# Designing a minibinder against bacterial ribonuclease P protein

The target is the protein component of bacterial ribonuclease P: MILRTHRFHGHNSLNFVYAKGSSFRASNMSLRVVLNQRRQAYRCAVVVSKKTSKSAVVRNRIRRRIFEQIRLNGEKIQKPWDIVVTVHSDQVAQVTSDELNTTLKKLLLQAGVLE

The starting design is a 94-residue helical minibinder: ESLLLRLLKEAFNLVDELYNRFEEEMSDDLADQAINAALVLHLDIRKLRKAEEAGEELFSEEEFERKERHYRSIVRKLENAKSASEFIAVANEV

The site takes in the target's N-terminal stretch around R4, R7 and H11, a helix carrying L14, N15 and Y18, a strand and loop running from A45 to K50, and a second helix bearing R59, N60, R63, R64 and F67.

All structures and binding outcomes here are computed predictions, and none has been measured. Each candidate makes a single mutation in the baseline, meaning the best design so far, and is compared with it.

## Helix 2 and the binder's tail

The first candidate, D32V in the binder's helix 2, is predicted to impair binding. It trades a negative charge for a small branched hydrocarbon. Neither the starting design nor the variant can be placed reliably on the target, so there are no contacts to explain the loss. D32 stays.

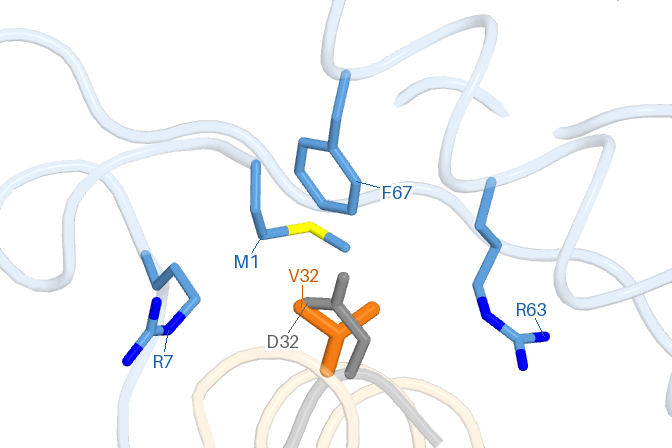
D32V near target M1, R7, R63 and F67, with the old side chain in gray, the new one in orange and target residues in blue. Each close-up shows one of several predicted models, with close polar atoms joined by dashes; the description keeps to bonds found in a majority of the models.

L39D, farther along the same helix, also impairs predicted binding. Putting a charge in place of a leucine can be costly if the position needs to be buried, but the binding mode remains uncertain, so that is only a guess.

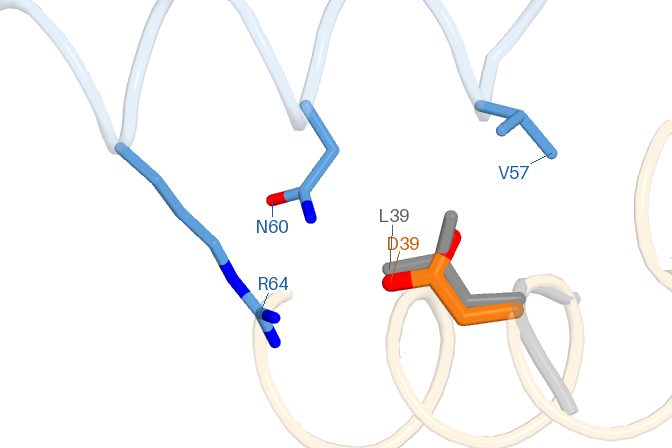
L39D with target V57, N60 and R64, the old binder laid onto the new pose.

V94Y, at the binder's C-terminus, leaves predicted binding about the same. The larger aromatic side chain does nothing to settle how the two proteins meet, and valine is kept.

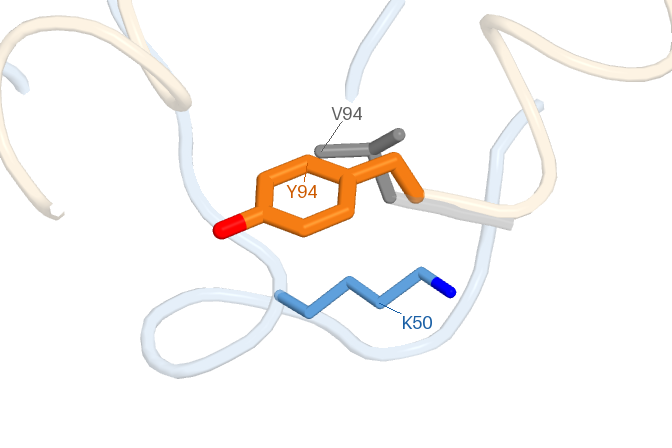
V94Y beside target K50.

Back in helix 2, N36V is predicted to impair binding. Valine gives up asparagine's ability to form side-chain hydrogen bonds, although neither version docks clearly enough to show whether that matters.

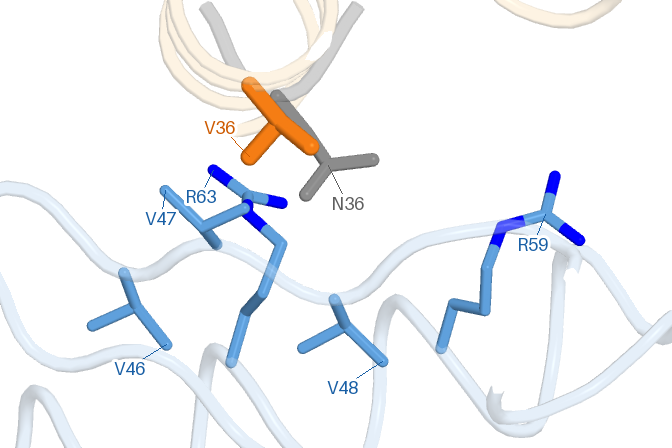
N36V with target V46, V47, V48, R59 and R63.

With L39I, predicted binding improves, and this candidate becomes the baseline. A well-defined pose appears, with I39 resting against the target's L14 and V47. Isoleucine is as hydrophobic as leucine but branches closer to the backbone, so the gain probably comes from shape. A nonpolar patch here would also make sense of the aspartate result.

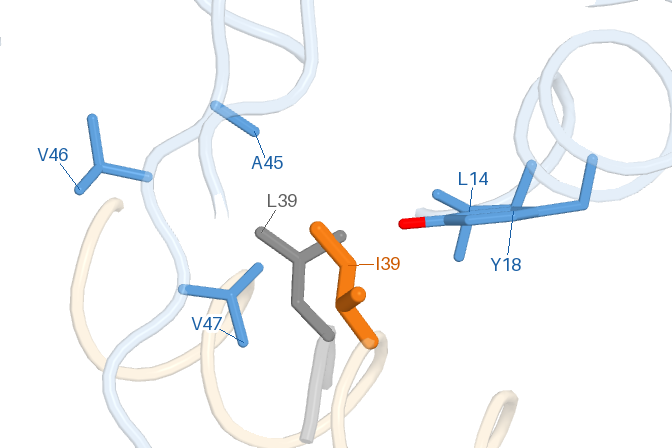
L39I among target L14, Y18, A45, V46 and V47.

N36W is predicted to impair binding severely. In the new baseline, N36 hydrogen-bonds to the backbone of target V48 and to target R63, against which it also packs. With tryptophan there, the complex no longer has a dependable pose. The bulky ring probably cannot fit the space or reproduce the amide's bonds.

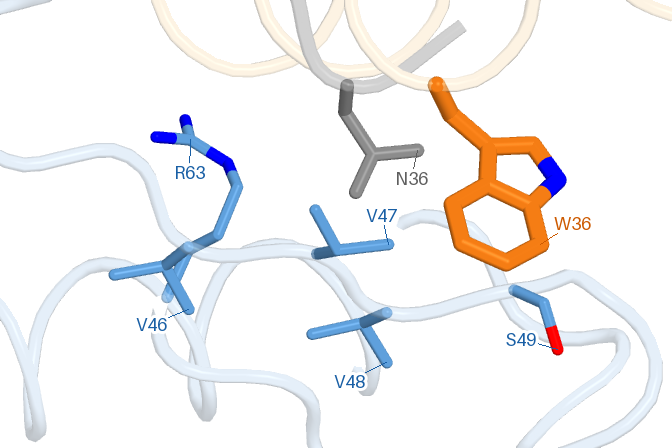
N36W with target V46, V47, V48, S49 and R63.

The next candidate revisits N36V, now with I39 present, and the predicted impairment is large. The defined pose disappears here too. Valine is close to asparagine in size, so bulk alone is an unlikely explanation, and the hydrogen bonds to the target's V48 and R63 look important. N36 remains.

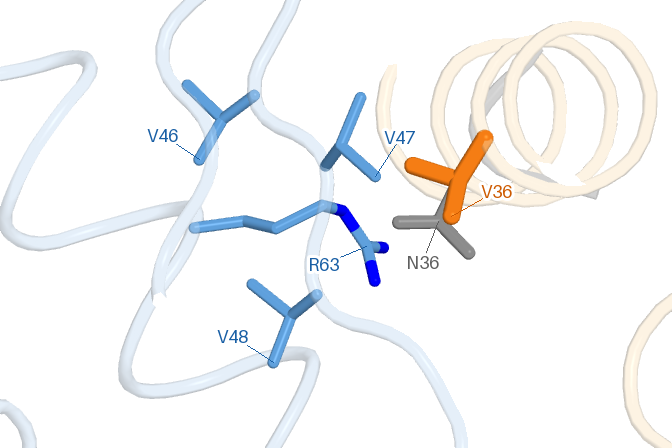
N36V with target V46, V47, V48 and R63.

## Around the target's R7 and H11

D16E, in the binder's helix 1, is predicted to improve binding and joins the baseline. D16 hydrogen-bonds to target H11 and packs against it, whereas the longer E16 only grazes it. The charge is unchanged and the direct interaction looks weaker, so the contacts do not account for the gain.

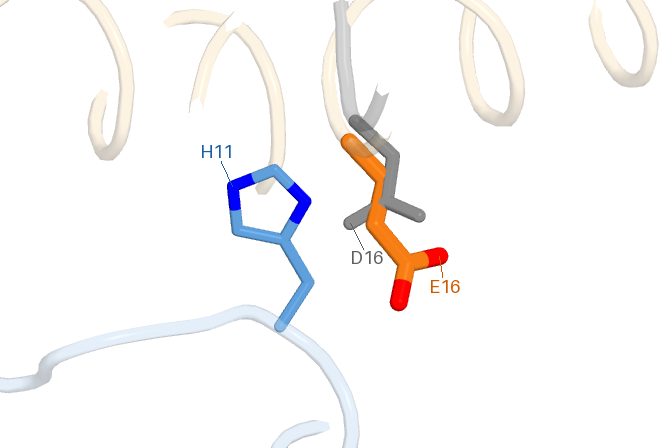
D16E beside target H11.

Predicted binding improves with A31H, in helix 2, and this mutation is carried forward as well. Alanine makes no lasting contact with the target. Histidine reaches across to lie against the target's R4 and R7 and hydrogen-bonds to the backbone of F8. A flat, polar ring seems well suited to this spot, since it can both pack against arginines and satisfy a backbone group.

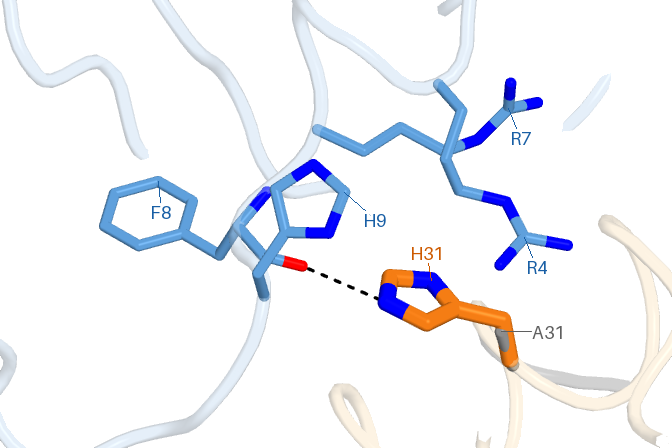
A31H with target R4, R7, F8 and H9.

## Along helix 2, facing the target's helices

R46F is predicted to impair binding. The binder's R46 packs against target Y18 and hydrogen-bonds to its backbone, though it also sits near the positive charge of target R32. Phenylalanine removes that like-charge pairing but keeps no stable contact of its own. Elsewhere, binder H31 loses its packing on target R4, and binder H42 its packing on L14. Arginine's reach and hydrogen bond apparently outweigh any repulsion, and it stays.

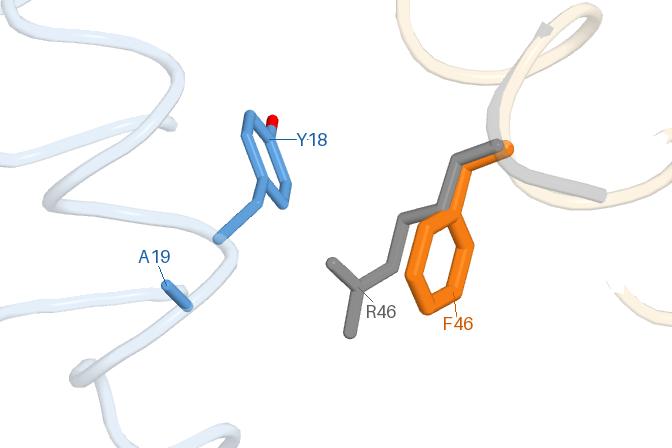
R46F beside target Y18 and A19.

For Q33Y, the prediction is a sharp impairment of binding. Q33 rests on target N60, and tyrosine keeps that contact while adding R63. Nearby, however, binder D28 loses its salt bridge to target R7, D32 its packing on R7, and H31 its packing on R4. The ring may shift the start of helix 2 away from those arginines, costing more than the added contact is worth. Q33 is retained.

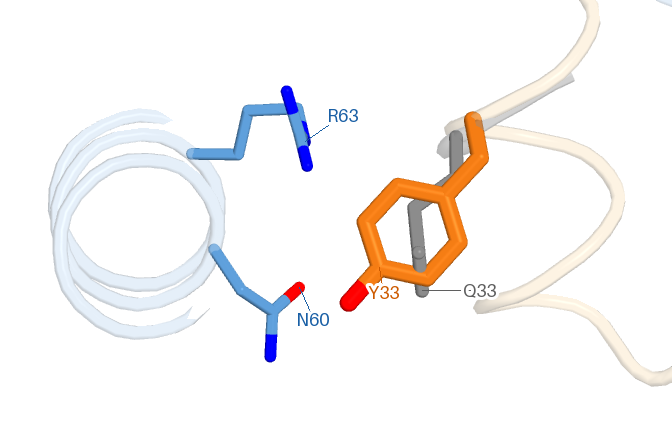
Q33Y with target N60 and R63.

N36Y greatly impairs predicted binding. In this baseline, N36 tucks against the target's V47 and R63 and hydrogen-bonds to R63 and the V48 backbone. Tyrosine leaves the binder without a reliable pose. Its hydroxyl can form hydrogen bonds, but sits much farther out than the amide. Together with tryptophan and valine, it suggests that this position needs a short side chain with polar groups in just the right place.

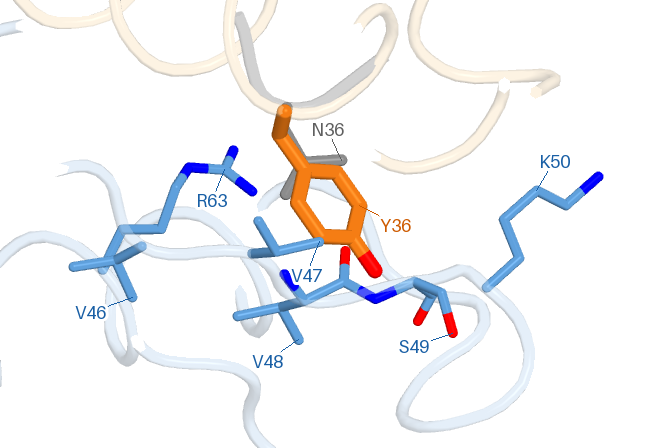
N36Y with target V46, V47, V48, S49, K50 and R63, the variant laid onto the earlier design's pose.

H42Y is predicted to improve binding, and the baseline takes it on. Histidine already packs against the target's L14, N15 and Y18. Tyrosine preserves that packing and adds a hydrogen bond to N15. Elsewhere, binder E23 comes to rest on target H9, while binder I39 loses contact with Y18. The larger ring and new bond probably suit this partly hydrophobic, partly polar helix face.

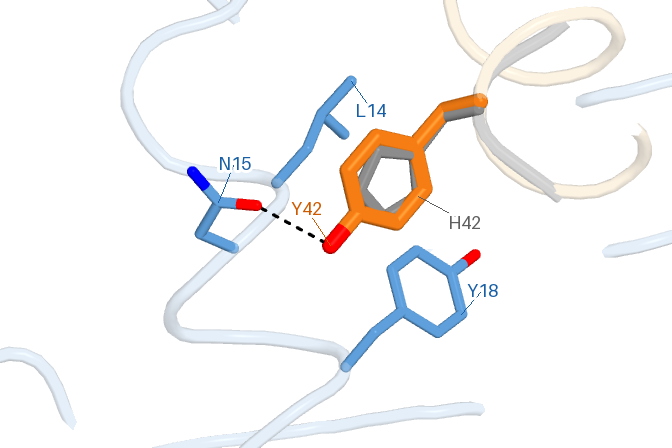
H42Y against target L14, N15 and Y18.

## The target's N-terminal stretch

Predicted binding is impaired by D28S, near the start of helix 2. D28 forms salt bridges with the target's R4 and R7, while the short, neutral serine hardly reaches R7. Target R4 also loses its hydrogen bond to the backbone of binder M26 and its packing with H31, and binder E23 slips off target H9. The negative charge seems to organize this whole corner, so D28 stays.

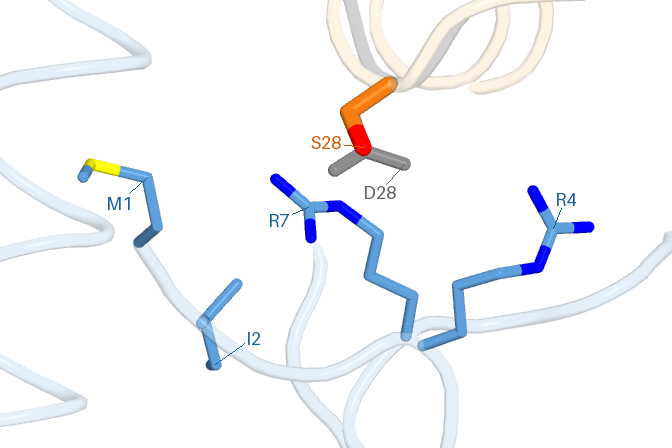
D28S with target M1, I2, R4 and R7.

E16Q, in helix 1, makes little difference to predicted binding. E16 now packs against target H11, and glutamine keeps that contact while adding hydrogen bonds to H11, including its backbone. Binder I35 gains packing on target F8, but binder A38 loses it on H11. Across aspartate, glutamate and glutamine, length may matter more than charge or hydrogen bonding. The baseline keeps E16.

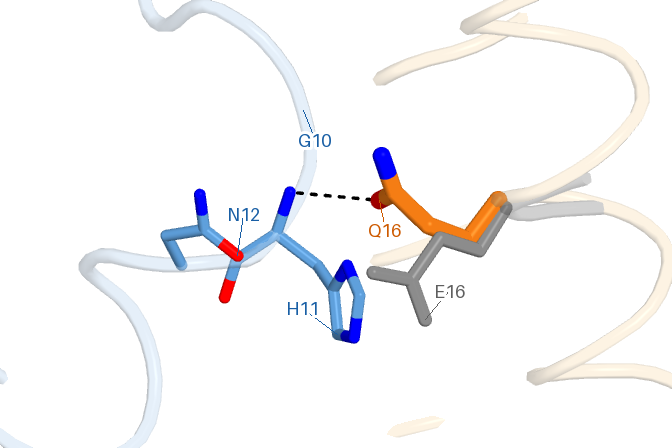
E16Q with target G10, H11 and N12.

Next door, V15L is predicted to leave binding essentially unchanged. Valine and leucine both just brush target H11, and although binder I39 regains contact with target Y18, no clear benefit follows. Position 15 appears to lie at the margin of the interface, and it remains valine.

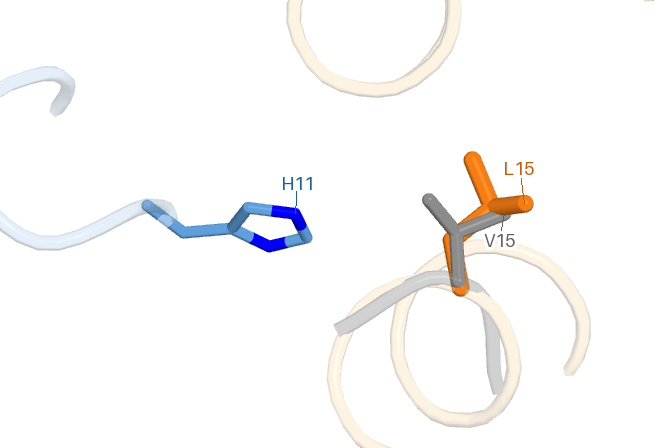
V15L beside target H11.

## The whole interface

The best design carries D16E, A31H, L39I and H42Y. It is predicted to bind far better than the starting design, and its modelled interface is well defined.

Its sequence is: ESLLLRLLKEAFNLVEELYNRFEEEMSDDLHDQAINAAIVLYLDIRKLRKAEEAGEELFSEEEFERKERHYRSIVRKLENAKSASEFIAVANEV

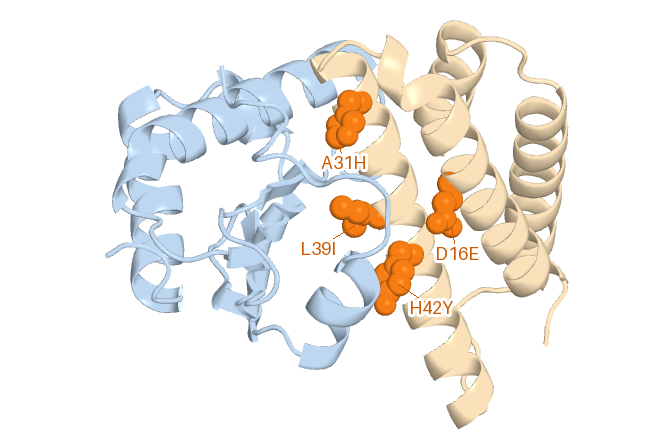
The final complex, with the target in pale blue, the binder in pale orange and side chains that differ from the start as orange spheres.

Against this target, the predictions favor an interface carried mainly by the binder's helix 2. At its start, they favor acidic side chains facing the target's arginines: D28 pairs with R4 and R7, D32 with R7, and D29, which was not varied, with R64. Beside them, a polar ring such as H31 can lie against R4 and R7 while bonding to the target's backbone.

In the middle of the helix, the models prefer asparagine at 36, bonded to target R63 and the V48 backbone, and isoleucine at 39 on target L14 and V47. Toward the far end, they prefer tyrosine at 42 against target L14, N15 and Y18, and the long, hydrogen-bonding R46 at Y18. Helix 1 supports this by covering the target's H9 to H11, with glutamate or glutamine at 16 and either valine or leucine at 15.

The predictions argue against removing the acids at 28 or 32, putting an acid at 39, or replacing N36 with a hydrophobic or bulky residue. They also disfavor tyrosine at 33 and phenylalanine at 46. The rings they reward, at 31 and 42, combine packing with a hydrogen bond and leave the network around the target's R4 and R7 in place.